The starting design is a helical minibinder of 90 residues, and its target is a DUF4296 domain-containing protein from Candidatus Thermokryptus mobilis.

Target sequence: MGFKWVCCLIFLALFFSCRSGKGKSDDKFVEVYGEVLLLSEKFSSDSLLLKAKVDSLLKSKKMSYQQFDSLSRVYSENPKRWVEFFDKVKRYIDEKSSNASRNR

Starting design: NVVEFLKKMKKKLIKKFIKALKKIPKDDDDENRPIKIVKIMLDVVIDLLEKVIEKASKFSKKEAKELIKLVIEMLQQLKFSVRLERLAKA

Backbone model:
Amino acid sequence: MGFKWVCCLIFLALFFSCRSGKGKSDDKFVEVYGEVLLLSEKFSSDSLLLKAKVDSLLKSKKMSYQQFDSLSRVYSENPKRWVEFFDKVKRYIDEKSSNASRNR
Amino acid sequence: NVVEFLKKMKKKLIKKFIKALKKIPKDDDDENRPIKIVKIMLDVVIDLLEKVIEKASKFSKKEAKELIKLVIEMLQQLKFSVRLERLAKA
């Protein structure tokens, strides 16, 4: 893991340049993050059920736990990106709540 | 100093969050209440991060990195950042 950190950072930087070209994975991550926050609040008293719900969500979005955690850590090194990201998550949740109100 | 700043910010964050939670109707349903709570959490966190960004520009690079590291740990404790490993241990 030590020397792998240097190699991982180099590969992740190159990988990010290729993968994060125009935010397709950003949009998916914003949605997944927002849904995880809602699940965490809704099922905060039942950790096993919460884990099952998060597992199902990640599987349906074809995202691994490792991928989700790795993306969260990338934002942690840049607070400005966190602000922009959380603002996107807030807008996603606003859109979701507007749709839910219409359907119910 | 960094730790003291964060302790004050954590206390303000919790107070602001609790104060906003009291404004949510008690009879709100299971779908609306989590949405409103998460929106409040995001508003409070965004405000905090903006203040952290301003404060970090006043610290040395070493202090700024430590501030950001501690902010991440604080957000994890408040369940703003989902660490699936911690959920798996429950």
């Amino acid at each position: 893991m030590g020397f792998k950190w240097v190699c991982c950072l180099i590969f992740l930087a190159l990988f990010f340049s290729c993968r994060s070209g125009k935010g397709k994975s950003d949009d998916k991550f914003v949605e997944v993050y927002g849904e995880v926050l809602l699940l965490s609040e809704k099922f905060s008293s039942d950790s096993l059920l919460l884990k099952a719900k998060v597992d199902s969500l990640l599987k349906s979005k074809k995202m691994s736990y490792q991928q989700f955690d790795s993306l969260s850590r990338v934002y942690s090194e840049n607070p400005k990106r966190w602000v922009e990201f959380f603002d996107k998550v807030k807008r996603y949740i606003d859109e979701k709540s507007s749709n839910a109100s219409r359907n119910r | 100093n960094v730790v003291e700043f964060l302790k004050k910010m954590k206390k303000k964050l919790i107070k602001k969050f609790i104060k906003a939670l009291k404004k949510i109707p008690k009879d709100d349903d299971d779908e609306n209440r989590p949405i409103k709570i998460v929106k409040i959490m995001l508003d409070v966190v965004i405000d905090l991060l903006e203040k952290v960004i301003e404060k970090a520009s006043k610290f040395s690079k070493k202090e700024a990195k430590e501030l950001i590291k501690l902010v991440i740990e604080m957000l994890q404790q408040l369940k703003f950042s989902v660490r699936l490993e911690r959920l798996a241990k429950a």

The binder's second helix runs along a largely helical surface of the target. At one end, its Pro34, Ile35 and Val38 sit among the target's Leu37, Leu38, Glu41 and Lys42. Further along, its Leu42, Val45, Ile46 and Leu49 cover the target's Phe86, while its Lys39 and Asp43 form salt bridges with the target's Asp94 and Lys90. The third helix lies against the target's Pro79 and Trp82, and the fourth, with the loop before it, reaches the target's Val54, Tyr65 and Phe68.

Every structure here is computed, and so is every verdict on whether a swap strengthens, weakens or maintains binding; nothing was measured. Each round changes the binder and is compared with the running best, initially the starting design.

## Round 1: Glutamate at 49

What does Leu49Glu, in the second helix, do to predicted binding?

Result: Predicted affinity is lower, and the swap is dropped. Leucine rests on the target's Trp82, Val83 and Phe86, whereas glutamate reaches only Trp82 and Val83. The likely cost is placing a carboxylate, which needs water or a polar partner, against a greasy patch.

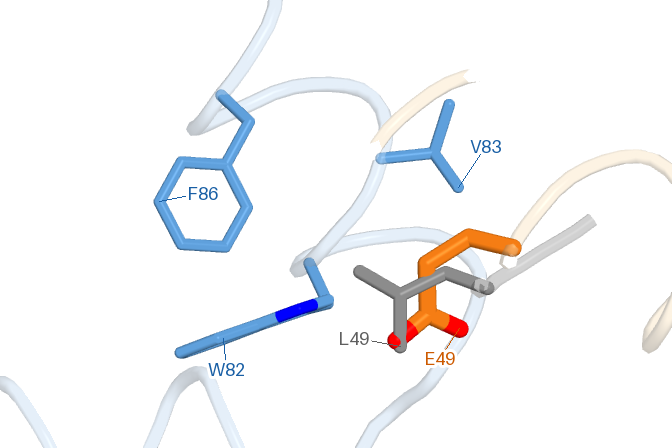
Leu49Glu beside the target's Trp82, Val83 and Phe86, with the old side chain gray, the new one orange and target residues blue. In every panel, a dashed line is a polar contact in that particular model; only those that persist from model to model count as bonds in the text.

## Round 2: Arginine at 49

How does the opposite charge, Leu49Arg, fare?

Result: It underperforms in silico, so leucine stays. Arginine also meets the target's Trp82 and Val83 without reaching Phe86. Elsewhere, the binder's Val71 gains contact with the target's Trp82, and its Ile53 loses the target's Lys80. Taken with round 1, this suggests that the patch is a poor home for either charge.

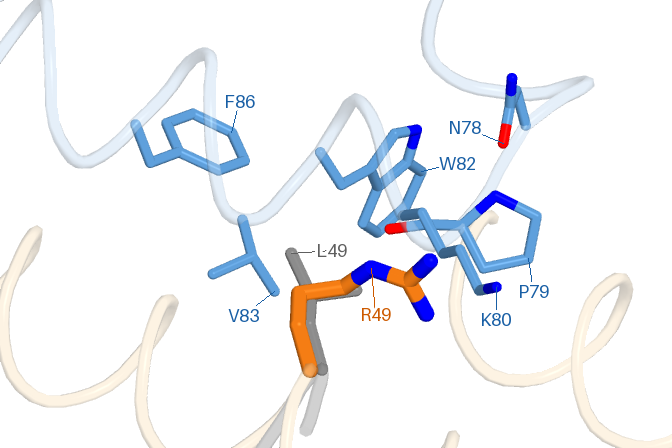
Leu49Arg with the target's Pro79, Lys80, Trp82, Val83 and Phe86.

## Round 3: Position 45

What follows from Val45Trp, a turn earlier in the same helix?

Result: The swap is predicted to be neutral and is not kept. Valine and tryptophan both lie against the target's Phe86, so the larger ring finds no new partner. Other contacts shift a little, including loss of the hydrogen bond from the binder's Lys39 to the target's Ser97.

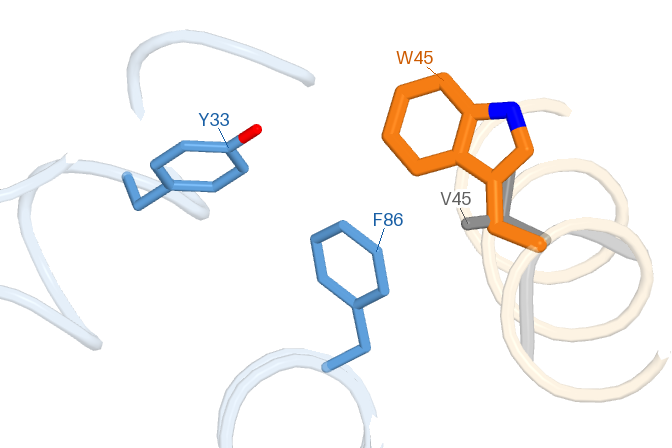
Val45Trp near the target's Tyr33 and Phe86.

## Round 4: Position 84

Does Leu84Tyr, in the fourth helix, change the prediction?

Result: Predicted affinity is about the same, and Leu84 remains. Leucine nestles among the target's Val54, Tyr65 and Phe68. Tyrosine gives up Phe68 but forms a hydrogen bond to the target's Asp55, and the two changes may roughly cancel.

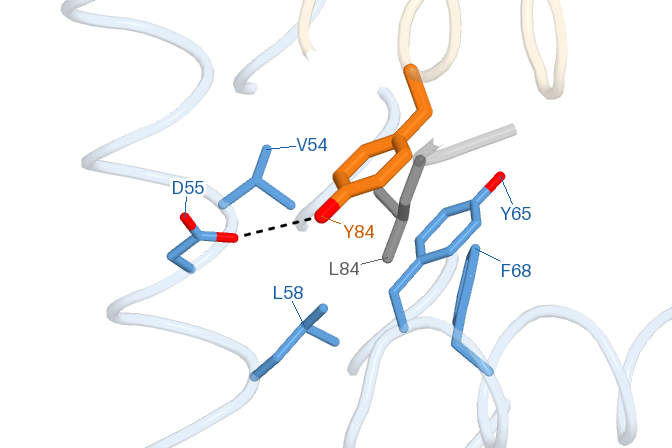
Leu84Tyr among the target's Val54, Asp55, Leu58, Tyr65 and Phe68.

## Round 5: Position 35

What is the effect of Ile35Leu, early in the second helix?

Result: By the model, the variant is about as likely to bind, and it is set aside. Leucine keeps isoleucine's contacts with the target's Leu38 and Ser97 and adds Lys96, while the binder's Lys39 loses its hydrogen bond to Ser97. These side chains match in size and are both nonpolar, which probably explains why little changes.

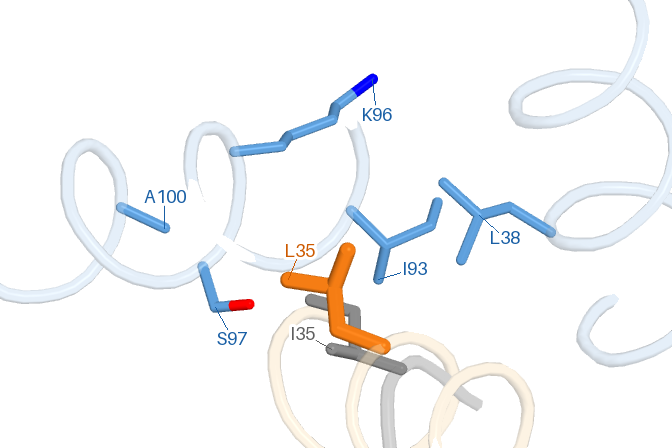
Ile35Leu beside the target's Leu38, Ile93, Lys96, Ser97 and Ala100.

## Round 6: Positions 34, 35, 72 and 88

How do Pro34Val, Ile35Phe, Ile72Tyr and Ala88Phe perform together?

Result: The combination outperforms the starting design in silico and becomes the running best. In the second helix, Val34 adds the target's Leu38 to proline's contacts with Glu41 and Lys42, and Phe35 extends beyond Leu38 and Ser97 to Lys96 and Ala100. In the third, Tyr72 meets the target's Ser76 and Trp82, as isoleucine did.

In the fourth helix, Ala88 only grazed the target's Lys51, but phenylalanine spreads over Lys51, Val54, Asp55 and Tyr65. The binder's Glu31 also gains a salt bridge to the target's Arg104. Covering more surface with nonpolar side chains plausibly helps, though no single swap can take the credit.

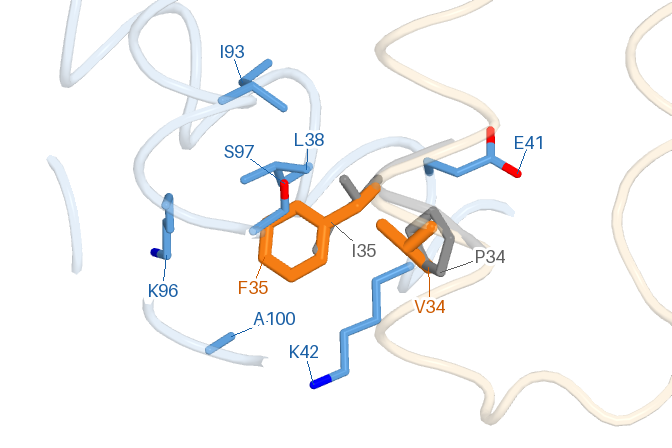
Ile35Phe and Pro34Val with the target's Leu38, Glu41, Lys42, Ile93, Lys96, Ser97 and Ala100.

## Round 7: Glutamine at 85

What happens when Glu85Gln removes a charge from the fourth helix?

Result: The swap is expected neither to help nor to hurt, and Glu85 stays. Glutamate makes a backbone hydrogen bond with the target's Tyr65, while glutamine only brushes Tyr65 and Asp69. The binder's Arg83 picks up the target's Leu50. The charge at 85 seems to matter little in this design.

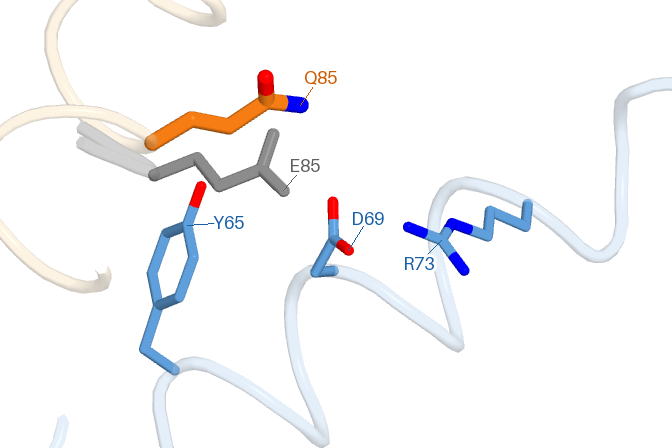
Glu85Gln near the target's Tyr65, Asp69 and Arg73.

## Round 8: Positions 49, 68, 83 and 88

What comes of combining Leu49Tyr, Ile68Phe, Arg83Leu and Phe88Trp?

Result: Predicted affinity is essentially unchanged, and none of the four is carried forward. Tyr49 trades the target's Phe86 for Pro79 and forms a hydrogen bond to Trp82. Phe68, in the third helix, rests on the target's Pro79 as isoleucine did. In the loop, Leu83 replaces a hydrogen bond to the backbone of the target's Ser44 with packing against Ser40.

Trp88 keeps the target's Asp55 and Tyr65 but loses Lys51 and Val54. The salt bridge from the binder's Glu31 and the contact from its Leu75 also disappear. Gains and losses may be masking one another.

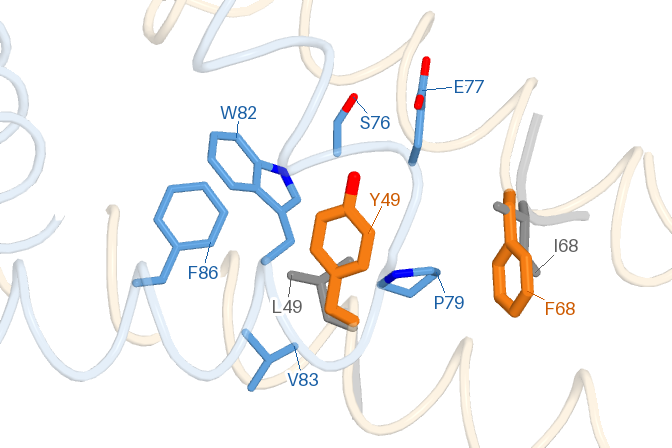
Leu49Tyr and Ile68Phe with the target's Ser76, Glu77, Pro79, Trp82, Val83 and Phe86.

## Round 9: Position 39

How does Lys39Leu, in the second helix, affect the prediction?

Result: The design is more likely to bind, by the model, and takes over as the running best. Lysine had a salt bridge to the target's Asp94 and a hydrogen bond to Ser97. Leucine forfeits both, but keeps the packing against Ile93 and Asp94 and adds Lys90. The binder's Val82 also gains packing and a backbone hydrogen bond with the target's Tyr33.

Exposed salt bridges often contribute little, because water competes for both charges. A nonpolar side chain beside the target's Ile93 may simply be worth more.

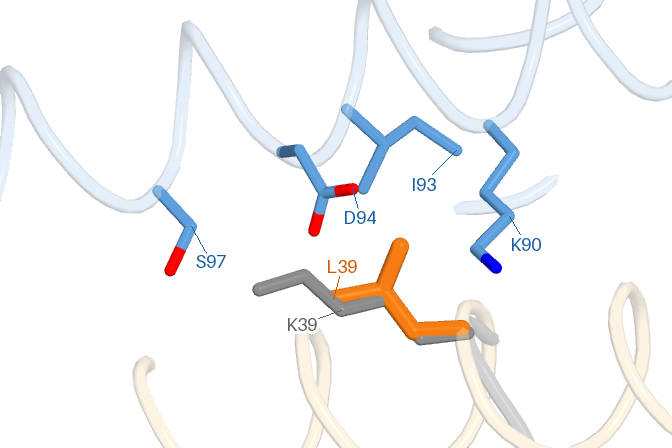
Lys39Leu beside the target's Lys90, Ile93, Asp94 and Ser97.

## Round 10: Position 37

What does Ile37Thr do in the same helix?

Result: It is predicted to be strongly deleterious and is discarded. Isoleucine lies against the target's Glu41, but the threonine variant cannot be placed on the target with confidence. That modest contact does not explain so large an effect. The smaller, polar side chain may weaken the binder's own helix or core.

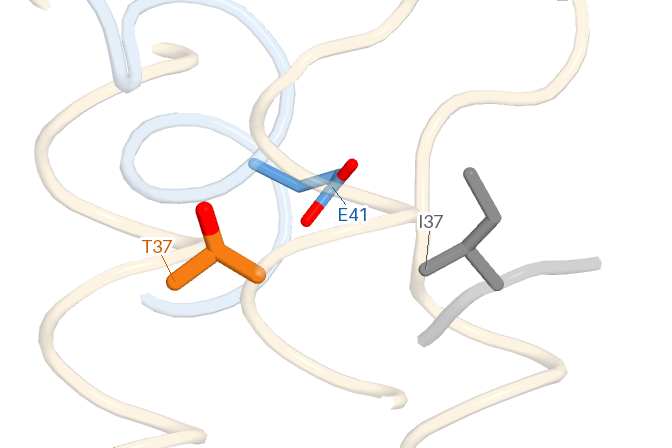
Ile37Thr laid onto the earlier design's pose, beside the target's Glu41.

## Round 11: Position 81

How does Ser81Pro, in the loop before the fourth helix, compare?

Result: It performs on a par with the running best in silico and is not adopted. Serine hardly reaches the target's Tyr33, whereas proline sits against Tyr33, Val36 and Leu37 and makes a backbone hydrogen bond with Tyr33. The binder's Phe80 gains contacts too, but its Val82 loses its own hydrogen bond to Tyr33, and its Met41 loses the target's Leu37. The contacts appear to be redistributed with no net benefit.

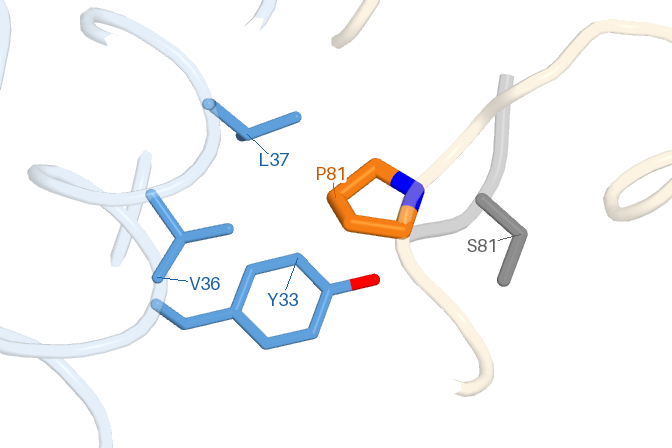
Ser81Pro with the target's Tyr33, Val36 and Leu37.

## Round 12: Positions 41, 42, 71 and 85

What is the joint effect of Met41Arg, Leu42Tyr, Val71Thr and Glu85Gln?

Result: Predicted affinity is far lower, and all four are dropped. The binder shifts on the target. In the second helix, Arg41 leaves the target's Leu37 for a salt bridge with Glu41, and Tyr42 keeps Phe86 and Lys90 but exchanges Leu37 and Val89 for Ile93.

Thr71, in the third helix, loses valine's faint contact with the target's Trp82. Gln85 loses the backbone hydrogen bond to the target's Tyr65 and a salt bridge that glutamate now makes with Arg73. Since Glu85Gln was neutral in an earlier design, disturbed packing around the target's Leu37 is a likelier cause, though this round cannot isolate it.

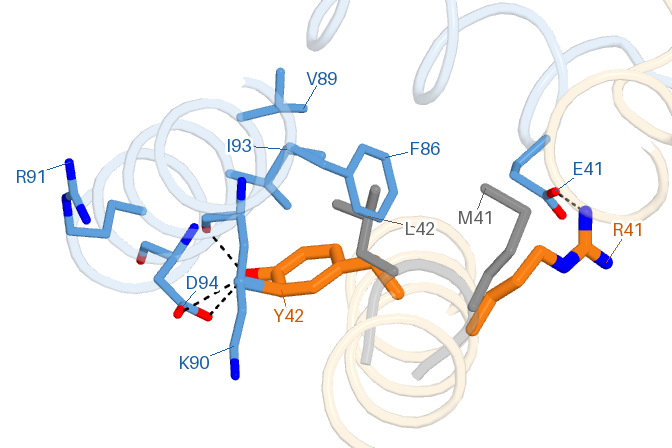
Leu42Tyr and Met41Arg with the target's Glu41, Phe86, Val89, Lys90, Ile93 and Asp94.

## Round 13: Position 29

What follows from Asp29Glu, in the loop before the second helix?

Result: The swap is expected to hurt severely, so Asp29 stays. Aspartate forms a salt bridge with the target's Arg104, while the glutamate variant has no reliable predicted placement. The charge is unchanged, and the contacts do not explain the drop. The loop's shape may depend on the shorter side chain.

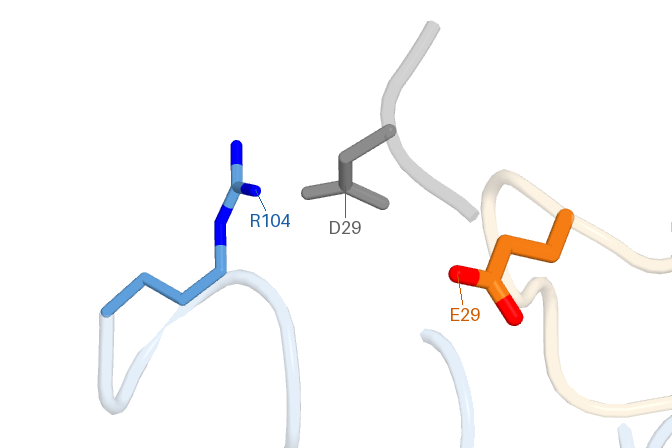
Asp29Glu laid onto the earlier design's pose, near the target's Arg104.

## Round 14: Position 41

How does Met41Lys fare on its own?

Result: By the model, this variant is much less likely to bind, and it is rejected. Methionine rests on the target's Leu37, and with lysine the model settles on no convincing arrangement of the complex. The two side chains are similar in length, which points to charge in a nonpolar setting as the problem. Arginine's presence here in round 12 fits that reading.

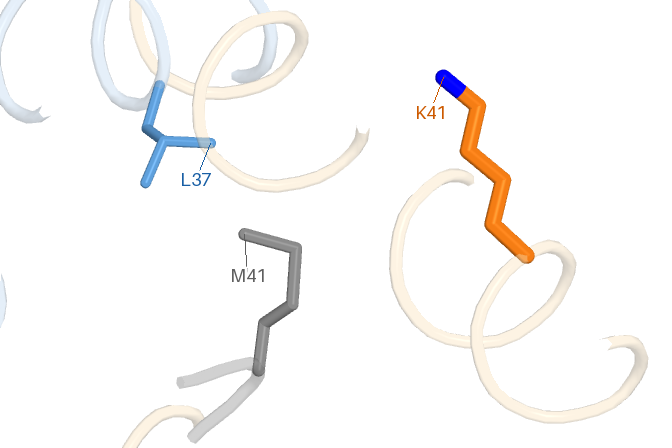
Met41Lys laid onto the earlier design's pose, beside the target's Leu37.

## Round 15: Position 75

What does Leu75Arg, in the third helix, do?

Result: It underperforms badly in silico, and leucine is retained. Leu75 lies against the target's Trp82, but how the arginine variant would sit is left uncertain. Arginine can stack on aromatic rings, yet here its charge may be too buried, either at the interface or within the binder.

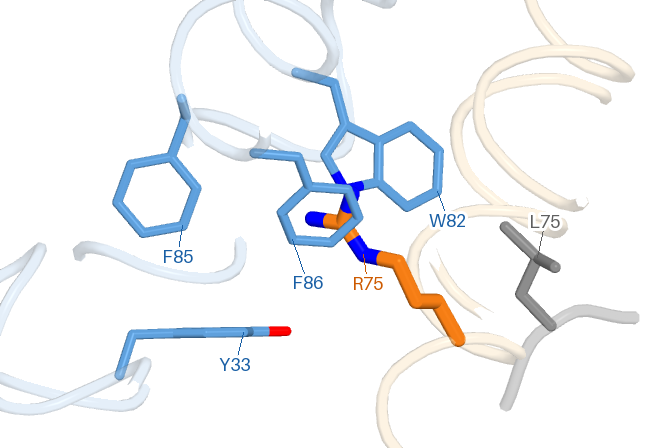
Leu75Arg laid onto the earlier design's pose, among the target's Tyr33, Trp82, Phe85 and Phe86.

## Round 16: Positions 49, 72, 84 and 88

How do Leu49Phe, Tyr72Phe, Leu84Ala and Phe88Ile perform as a set?

Result: The set is predicted to be deleterious and is not kept. Phe49 preserves leucine's contacts with the target's Trp82, Val83 and Phe86, while Phe72 keeps Trp82 but loses Ser76. Ala84 and Ile88 make no lasting contact, abandoning the patch around the target's Val54 and Tyr65.

The binder's Met41 and Leu42 also lose the target's Leu37, and its Leu75 loses Trp82. Shrinking the two fourth-helix side chains is a plausible cause, but neither swap was tested alone.

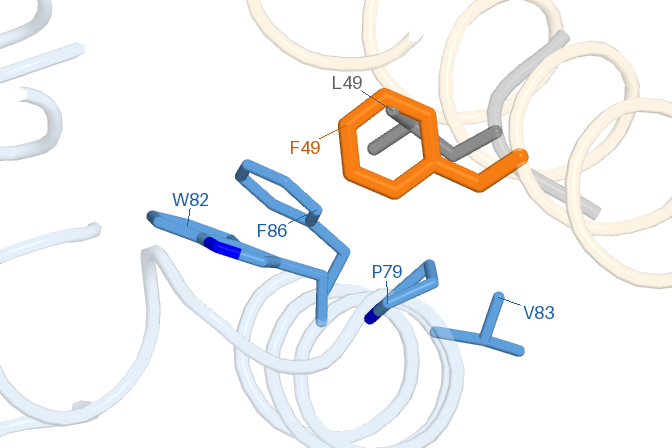
Leu49Phe with the target's Pro79, Trp82, Val83 and Phe86, the old binder laid onto the new pose.

## Round 17: Aspartate at 85

What is the effect of shortening a side chain with Glu85Asp?

Result: The swap is predicted to be beneficial and gives a new running best. Glutamate had a backbone hydrogen bond with the target's Tyr65 and a salt bridge to Arg73. Aspartate gives these up, packs against Tyr65 and makes a backbone hydrogen bond with the target's Asp69, despite the nearby like charge.

The binder's Leu84 also gains a backbone hydrogen bond with Asp69, and its Leu87 reaches the target's Ser47 and Val54, although its Leu49 loses Phe86. The shorter side chain may let the fourth helix seat more snugly, which glutamine, being as long as glutamate, would not.

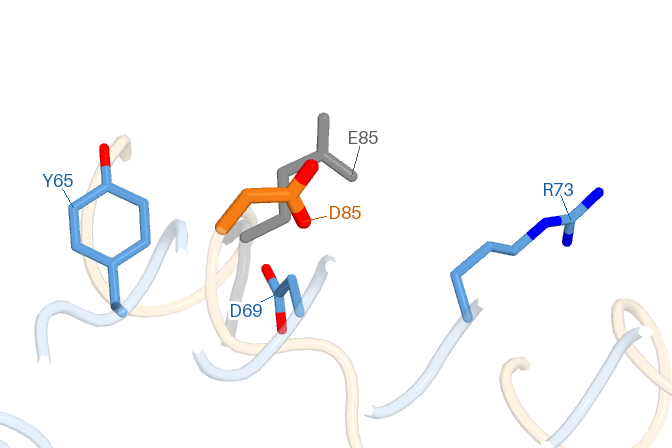
Glu85Asp near the target's Tyr65, Asp69 and Arg73.

## The best design

The best design overall carries Pro34Val, Ile35Phe, Ile72Tyr and Ala88Phe from round 6, Lys39Leu from round 9 and Glu85Asp from round 17. It far outperforms the starting design in silico, and its interface is predicted with confidence.

Final sequence: NVVEFLKKMKKKLIKKFIKALKKIPKDDDDENRVFKIVLIMLDVVIDLLEKVIEKASKFSKKEAKELIKLVYEMLQQLKFSVRLDRLFKA

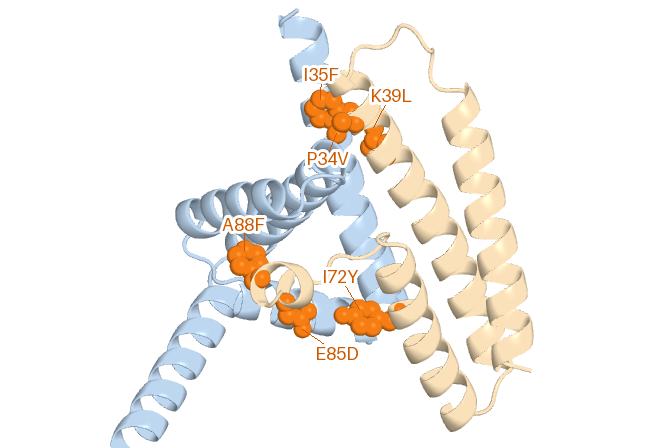
The whole final complex, with the target pale blue, the binder pale orange and the side chains that differ from the start as orange spheres.

## What this target wants

The predictions favor a mostly nonpolar face on the binder's second helix. Val34, Phe35 and Val38 cover the target's Leu38, Met41 and Leu42 cover its Leu37, and Leu42, Val45 and Ile46 cover its Phe86. At 39, leucine is preferred to lysine beside the target's Ile93, while the binder's Asp43 remains paired with the target's Lys90. Around the target's Trp82, the model favors uncharged, hydrophobic side chains such as Leu49, Tyr72 and Leu75.

In the fourth helix, the predictions favor substantial hydrophobic residues at 84 and 88 against the target's Val54 and Tyr65, supported by Val82 and Leu87, with a short aspartate at 85. The support for Val34, Phe35, Tyr72 and Phe88 comes only from combined swaps.

The model disfavors either charge at binder position 49, a positive charge at 41 or 75, threonine at 37, glutamate at 29 and probably the shrinking of 84 and 88 together. Extra bulk at 45 or a new hydrogen bond at 84 brings no predicted gain on its own.